The starting design is a nanobody set against an HTH hxlR-type domain-containing protein. Every structure and binding outcome described here comes from computation, not from measurement.

Target sequence: MDQHRSGCPINLTLEVLGDRWSLIVIRDVMFGNRRHFRELLGQSEEGIASNILSTRLKRLVAEGLLFKSPDPSHAQKSIYSLSEPAIELVPLLVQMGAWGRRHTPVSKELSIRAQLLEEGGPIMWQCFMDELRHIHLGAPKPAKSVLEELQDAYLRVVAEEAASS

Starting nanobody: QVQLQESGGGLVQAGGSLRLSCAASGTISDIPQMGWYRQAPGKERELVAGISSKGMINYADSVKGRFTISRDNAKNTVYLQMNSLKPEDTAVYYCAVTEDSEDDEEGLFSYWGQGTQVTVSS

Backbone model:
């Protein structure tokens, strides 16, 4: 029988996600479309070590937040996919970013996507979750891409920052 | 090395039901995930359903509400109950397993079974 510190939903969530890396890995799959071990390792903005990444992926797979399968497009590779419970983390990650934007010294270029998601509200979050369901669960492709909108905004800020230096 | 033994495929009329099962044997490691994928002619292999060792379940959008995945951890066996079958469910269905591996940097290793044909006639 698994022993939990308490039955509080916040505690139970932290027992799954409450380390420094688990939500970062989910973020990188979700926003960065990094679906292979080498991408998650090599493109980590926070510099995750390989042993930490391995340990976190094993836990996320055992918890059912990520599913790993052989990659049908690359016979020698495996691919990670978000599960429906992981896709449902979109509102949590948006609100975490919103809190960070108000209370921590964020960078302009890395905070613009969090700003757009906060301002877009539940309608935008639903569209984003539908896009993730298309990518990871085979749902119909939505008419517009939230990921593309977020990337375009990021690139505009990067260009503005370069021009004003 | 994991060995996968699949059963339950076949021919069924639209609206009917089938139950697939897959037993994993030959491992002493934990099996954090089991599931089912399918491949129709001319299409890529796609998720049908997955279940973690802790009971978290994930379904492809197209089967949600019609298929039920379950797992017997004591027998290392995964089941797929397929109800309200449609002709578009026709495919080869593959059992999939992900287990711990000590021999690579990533530490997870995924296998497919040989597949079983499911054919749904109209």
């Amino acid at each position: 029988m698994d022993q939990h510190r308490s039955g509080c939903p916040i505690n139970l969530t932290l027992e799954v996600l409450g380390d420094r890396w688990s939500l970062i890995v989910i973020r990188d799959v979700m926003f960065g479309n990094r679906r292979h071990f080498r991408e998650l390792l090599g493109q980590s903005e926070e510099g995750i070590a390989s042993n930490i990444l391995s340990t976190r992926l094993k836990r996320l797979v055992a918890e059912g937040l990520l599913f790993k399968s052989p990659d049908p497009s690359h016979a020698q590779k495996s691919i990670y996919s978000l599960s429906e419970p992981a896709i449902e983390l979109v509102p949590l990650l948006v609100q975490m970013g919103a809190w960070g934007r108000r209370h921590t010294p964020v960078s302009k270029e890395l905070s613009i996507r969090a700003q757009l998601l906060e301002e877009g509200g539940p309608i935008m979050w639903q569209c984003f979750m539908d896009e993730l369901r298309h990518i990871h669960l085979g749902a119909p492709k939505p008419a517009k891409s939230v990921l593309e909108e977020l990337q375009d905004a990021y690139l505009r800020v990067v260009a503005e920052e370069a021009a004003s230096s | 090395q994991v060995q996968l033994q699949e059963s339950g495929g076949g021919l069924v009329q639209a609206g009917g039901s089938l139950r697939l099962s897959c037993a994993a044997s030959g491992t002493i490691s934990d099996i954090p995930q089991m599931g089912w994928y399918r491949q129709a002619p001319g299409k890529e292999r796609e998720l049908v359903a997955g279940i973690s060792s802790k009971g978290m379940i994930n379904y492809a959008d197209s089967v949600k509400g019609r298929f039920t995945i379950s797992r017997d951890n004591a027998k290392n066996t995964v089941y797929l109950q397929m109800n309200s079958l449609k002709p578009e469910d026709t495919a080869v269905y593959y059992c999939a397993v992900t287990e711990d591996s000590e021999d690579d940097e990533e530490g997870l290793f995924s296998y497919w079974g040989q597949g079983t044909q499911v054919t749904v006639s109209s």

Residues are numbered sequentially along each chain, without an antibody scheme. In the binder's CDR1, P32 and Q33 rest on target V61, while CDR2 lies along target A62, E63, G64 and F67. In CDR3, E106 forms a salt bridge with target K68, and L108 lies against target L57, K58, V61 and K68. The framework also takes part, with W112 resting on target P70.

What happens when the starting binder receives P32Y+M56V+L108M?

Prediction: Predicted binding is improved, and this becomes the best design so far. Binder M108 keeps the leucine's contacts and adds target Y80, plausibly because methionine is longer and more flexible. Y32 lies on target K58 and A62 instead of V61 and A62, and V56 trades target P85 for E63. Elsewhere, binder E105 gives up target S50 and S54 and gains a salt bridge with R38. All three replacements are kept, though none can be credited alone.

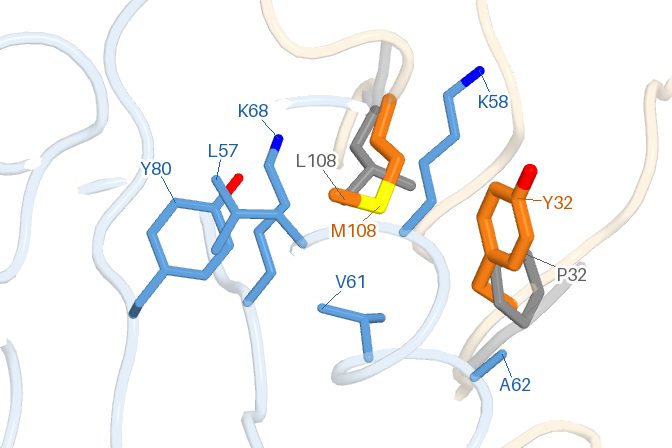
L108M and P32Y beside target K58, V61, A62 and Y80, with old side chains gray, new ones orange and target residues blue. In every panel, a dashed line is a polar contact in that particular model; the description keeps to bonds found in a majority of the models.

What does one added methyl group in CDR3, G107A, do?

Prediction: Predicted affinity decreases sharply, so the glycine stays. Binder G107 only grazes target S54 and K58, whereas alanine presses against both and against F37. Its neighbours E105 and E106 both lose contact with target F37, and E106 loses its backbone hydrogen bond to target S54. The methyl seems to gain its contacts by displacing the surrounding loop.

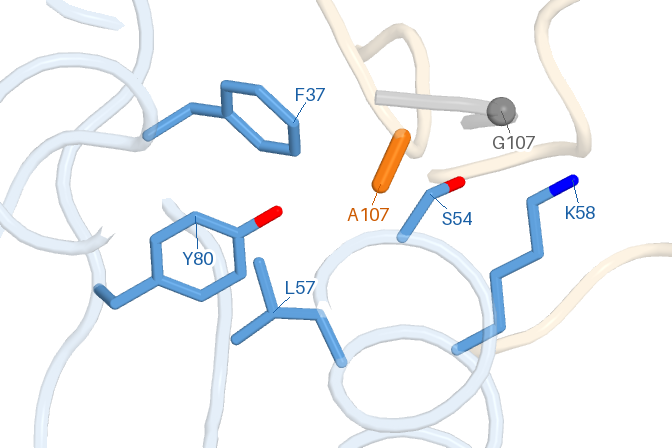
G107A among target F37, S54 and K58.

How does the binder respond to Y59R in CDR2?

Prediction: Predicted binding is essentially unchanged, and the replacement is not kept. Tyrosine and arginine alike only brush target L137, suggesting that this side chain contributes little. Binder K54 loses a backbone hydrogen bond with target A62, and V56 loses contact with target E63, at no evident cost.

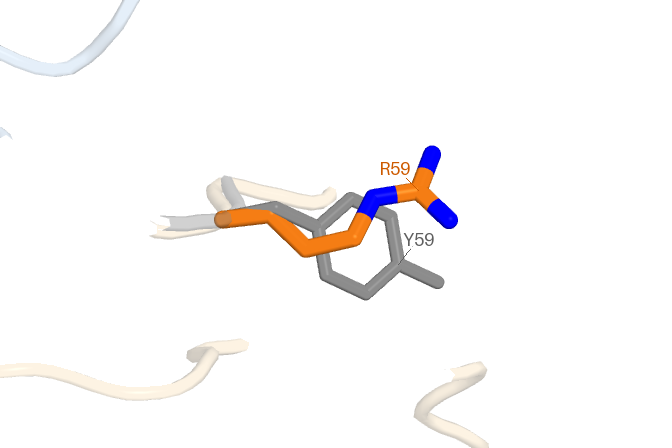
Y59R, with no target residue close enough to be drawn.

What follows from S52W+S53G+D100E, spanning CDR2 and CDR3?

Prediction: The combination is predicted to be strongly deleterious and is set aside. In the best design so far, binder S52 hydrogen-bonds to the backbone of target A62, S53 skims that residue, and D100 pairs with target K58. The new design cannot be placed reliably, so its contacts are unknown. Tryptophan may be too bulky for the serine's place, but its effect is not isolated.

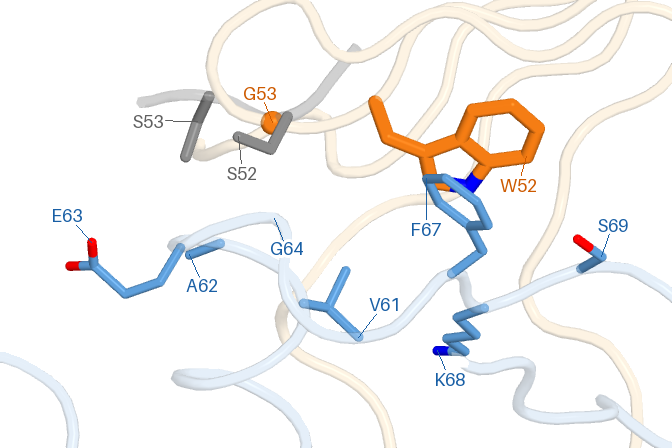
S52W and S53G near target V61, A62, E63 and F67.

How does a design with Y32F+I51Y+S53D fare?

Prediction: Predicted binding is greatly reduced, and none of the three is retained. Beforehand, binder Y32 rests on target K58 and A62, while I51 and S53 make glancing contact with target F67 and A62 respectively. Afterwards, no dependable arrangement emerges. An aspartate near target E63 could be repelled, although that is only one possible cause.

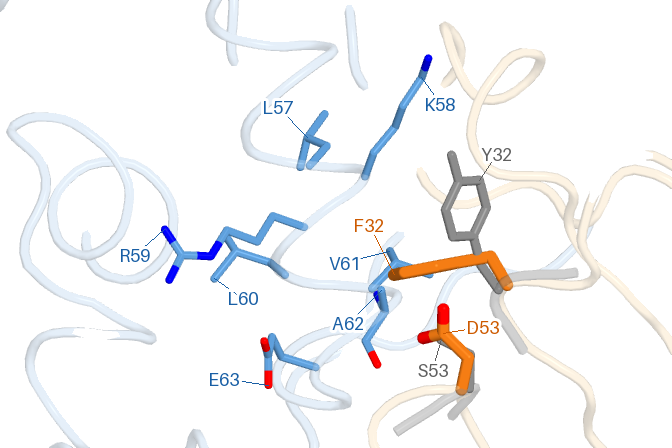
Y32F and S53D, laid onto the earlier design's pose, near target K58, A62 and E63.

What is the effect of Q33P+E106D+Y111F?

Prediction: Predicted affinity decreases steeply, leaving the best design so far in place. Binder Q33 normally lies on target V61 and F67 and hydrogen-bonds to the K68 backbone. E106 pairs with target K68, and Y111 hardly reaches target P70. The new complex is too uncertain to read. Proline cannot supply glutamine's hydrogen bond and restricts the backbone, which might contribute.

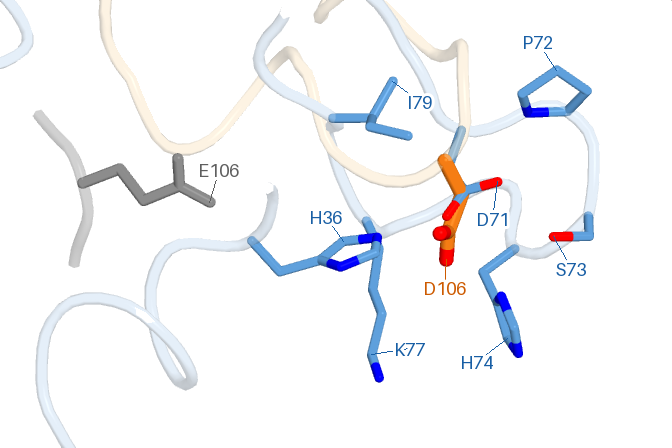
E106D, laid onto the earlier design's pose, with target H36, D71, K77 and I79.

Where does G50S+S52G+S53R, all within CDR2, leave the binder?

Prediction: Predicted binding is much reduced, and the design is dropped. Binder G50 and S53 have only faint contacts to lose, with target F67 and A62, but glycine at 52 removes a hydroxyl that bonds to the target A62 backbone. With no trustworthy placement, that loss cannot be separated from the added bulk on either side.

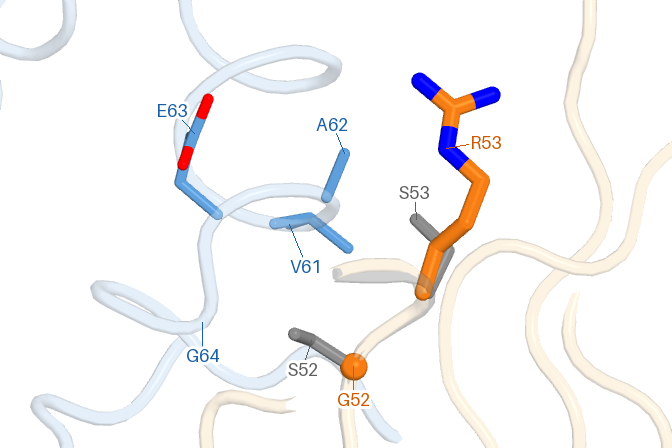
S52G and S53R, laid onto the earlier design's pose, beside target V61, A62, E63 and G64.

What does E106D do by itself?

Prediction: Predicted affinity increases, and D106 joins the best design so far. The aspartate keeps the salt bridge with target K68, the hydrogen bonds to S54 and Y80, and the contact with F37, giving up only its packing against Y80. A shorter acid may hold the same partners with less flexibility to lose. The earlier result for Q33P+E106D+Y111F therefore points to the other two replacements, or to the combination.

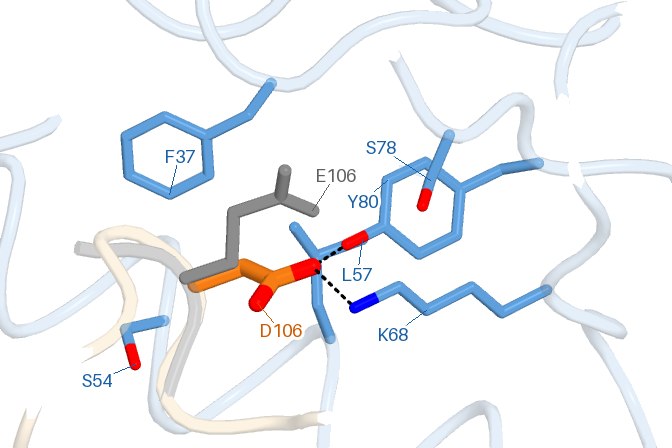
E106D among target F37, S54, K68 and Y80.

With D106 in place, what comes of Y32I+Q33T+D100E?

Prediction: These replacements are predicted to be highly deleterious together and are not kept. Binder I32 retains the tyrosine's partners, and E100 still pairs with target K58. T33, however, touches only target V61, losing F67, K68 and the hydrogen bond to the K68 backbone. Binder S53 and E105 also lose polar links to target A62 and R38, although binder K64 gains one to target E84. Threonine's short reach is a likely, unproven cause.

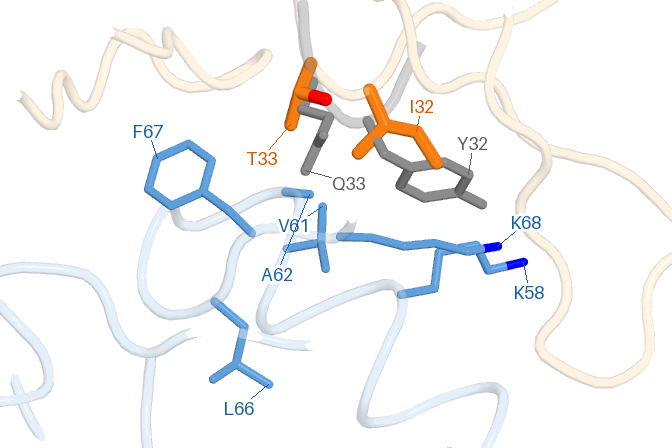
Y32I and Q33T facing target K58, V61, F67 and K68.

What if three polar binder residues turn nonpolar, through S53A+K54A+E99M?

Prediction: The set is predicted to be neutral and is not carried forward. Binder A54 loses the lysine's salt bridge with target D2, but both alanines hydrogen-bond to target A62 backbone to backbone, which needs no polar side chain. Binder position 99 has no stable contact either way. The main chain appears to do much of the work at 53 and 54.

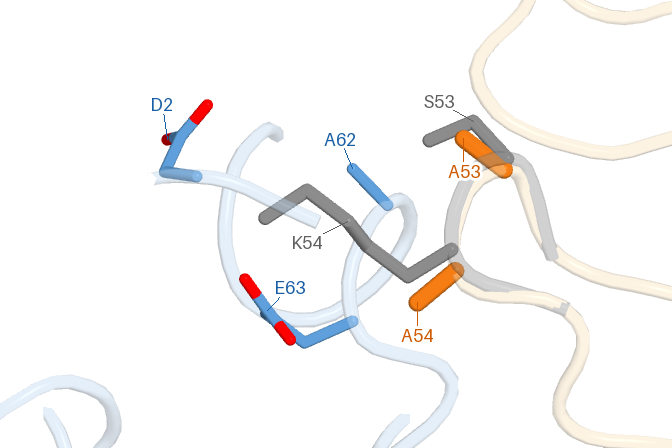
K54A and S53A beside target D2, A62 and E63.

How does S53G+D106G+S110D, which moves an acid along CDR3, compare?

Prediction: Predicted binding is reduced, so the best design so far stands. Binder G106 keeps its backbone hydrogen bond to target S54 but loses F37, K68 and Y80. D110 picks up a salt bridge with target K68, while binder M108 loses its backbone bond to that lysine. G53 still bonds to target A62. Restoring the charge pair apparently does not replace everything D106 provides.

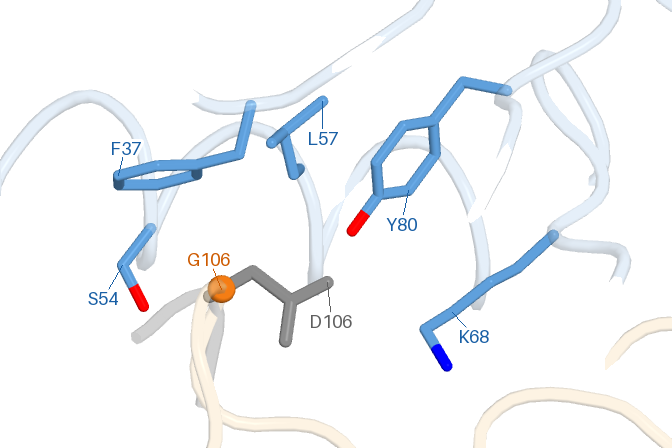
D106G among target F37, S54, K68 and Y80.

What happens with I57T+D100E+F109K?

Prediction: The combination is predicted to be beneficial, and all three enter the best design so far. The contacts do not explain why. Binder position 57 has no lasting contact before or after, E100 pairs with target K58 as aspartate does, and position 109 still only grazes target K68. D100E, present in two much poorer designs, is evidently acceptable in this company.

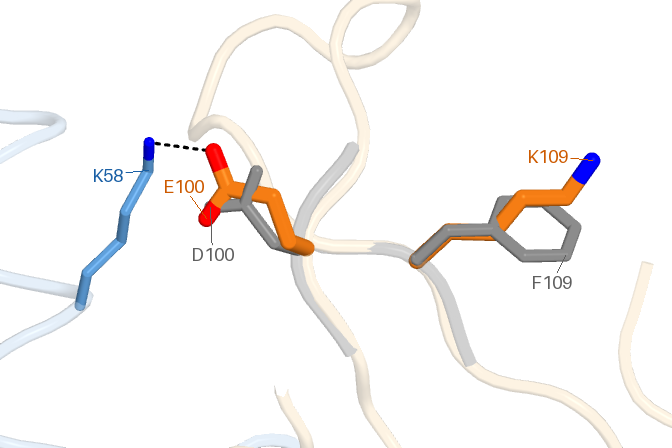
D100E and F109K with target K58.

How does the binder take S52G+D106L+G107L?

Prediction: Predicted affinity decreases greatly, and the design is discarded. No reliable complex is available to inspect, but there are three suspects. Binder position 52 loses the hydroxyl that bonds to target A62, 106 loses the acid that engages target K68 and Y80, and 107 gains bulk where even alanine is poorly tolerated.

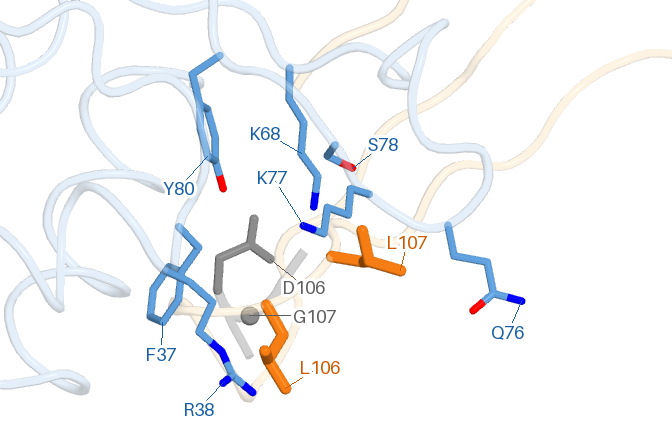
D106L and G107L, laid onto the earlier design's pose, near target F37, R38, K68 and Y80.

What does Y32H+S52R+S110H bring?

Prediction: Predicted binding is severely reduced, and nothing is kept. In the best design so far, binder Y32 leans on target K58, S52 bonds to target A62, and S110 just brushes target K68. How the new design sits is uncertain. Arginine may crowd the serine's site, though the histidines could share responsibility.

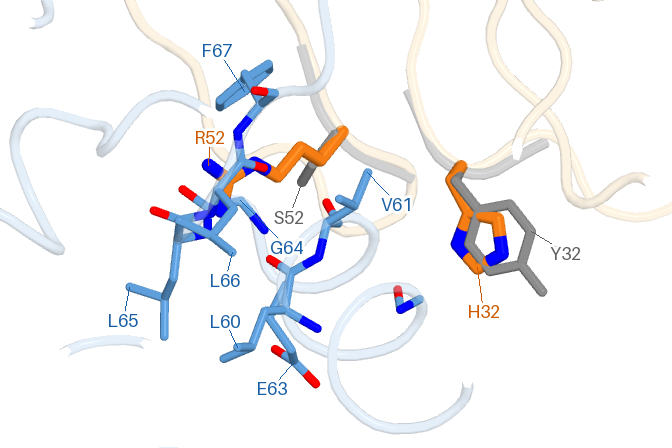
S52R and Y32H, laid onto the earlier design's pose, near target K58, V61, E63 and F67.

What does I51Y do on its own?

Prediction: Predicted binding is about unchanged, and isoleucine stays. Either binder residue makes only marginal contact with target F67. This suggests that the large loss with Y32F+I51Y+S53D involves the other replacements, although the surrounding sequence now differs.

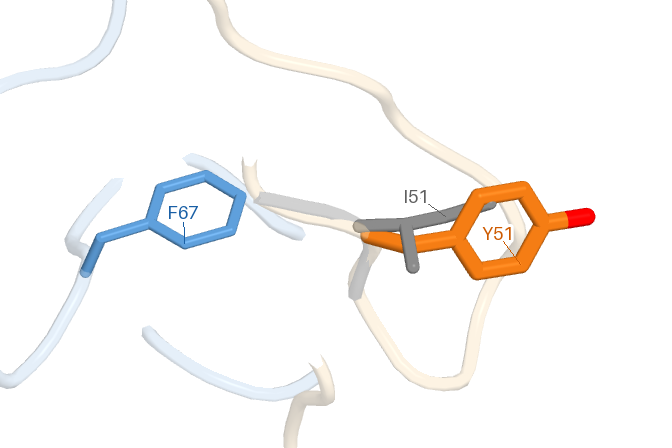
I51Y beside target F67.

How do the larger side chains of S52I+D106Y+K109W fare?

Prediction: They are predicted to be strongly deleterious and are not adopted. Isoleucine cannot make binder S52's hydrogen bond to target A62, and tyrosine cannot make D106's salt bridge with target K68, while K109 has little contact to lose. These explanations remain inferences, since the design finds no convincing position on the target.

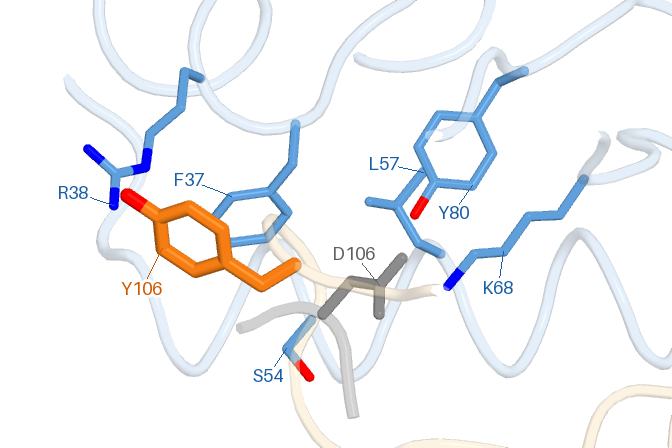
D106Y, laid onto the earlier design's pose, among target F37, S54, K68 and Y80.

The best design overall carries P32Y+M56V+I57T+D100E+E106D+L108M+F109K. Its predicted binding is greatly improved over the start, and its interface is modelled with confidence.

Final nanobody: QVQLQESGGGLVQAGGSLRLSCAASGTISDIYQMGWYRQAPGKERELVAGISSKGVTNYADSVKGRFTISRDNAKNTVYLQMNSLKPEDTAVYYCAVTEESEDDEDGMKSYWGQGTQVTVSS

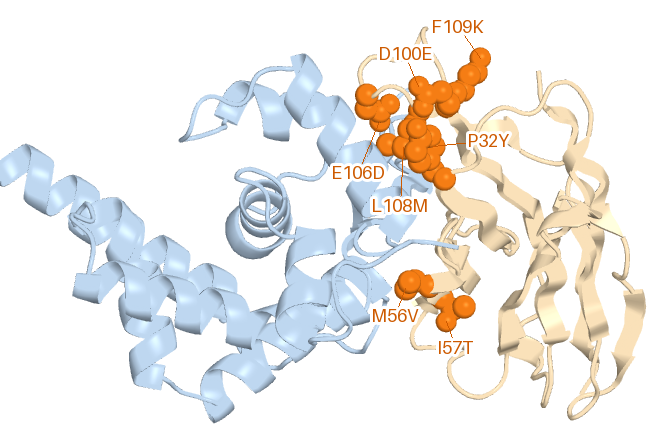
The whole final complex, with the target pale blue, the binder pale orange and side chains that differ from the start as orange spheres.

What, then, does this target want from a binder? The predictions favor an acidic CDR3 facing its basic residues. The clearest preference is aspartate at binder position 106, engaging target K68, Y80 and F37, accompanied by E100 against target K58 and E105 against target R38. Binder M108 supplies a flexible nonpolar side chain against target L57, V61 and Y80, and Y32 an aromatic face against target K58, though neither is tested alone.

The predictions also favor polar side chains that reach the target's exposed backbone: binder Q33 to target K68, and binder S52 to target A62. Every design replacing either fares far worse, always with other replacements present. Binder positions 51, 54, 59 and 99 tolerate the replacements tried. The changes to avoid are adding a side chain at binder 107, removing the acid at 106 and, with less certainty, disturbing Q33 or S52.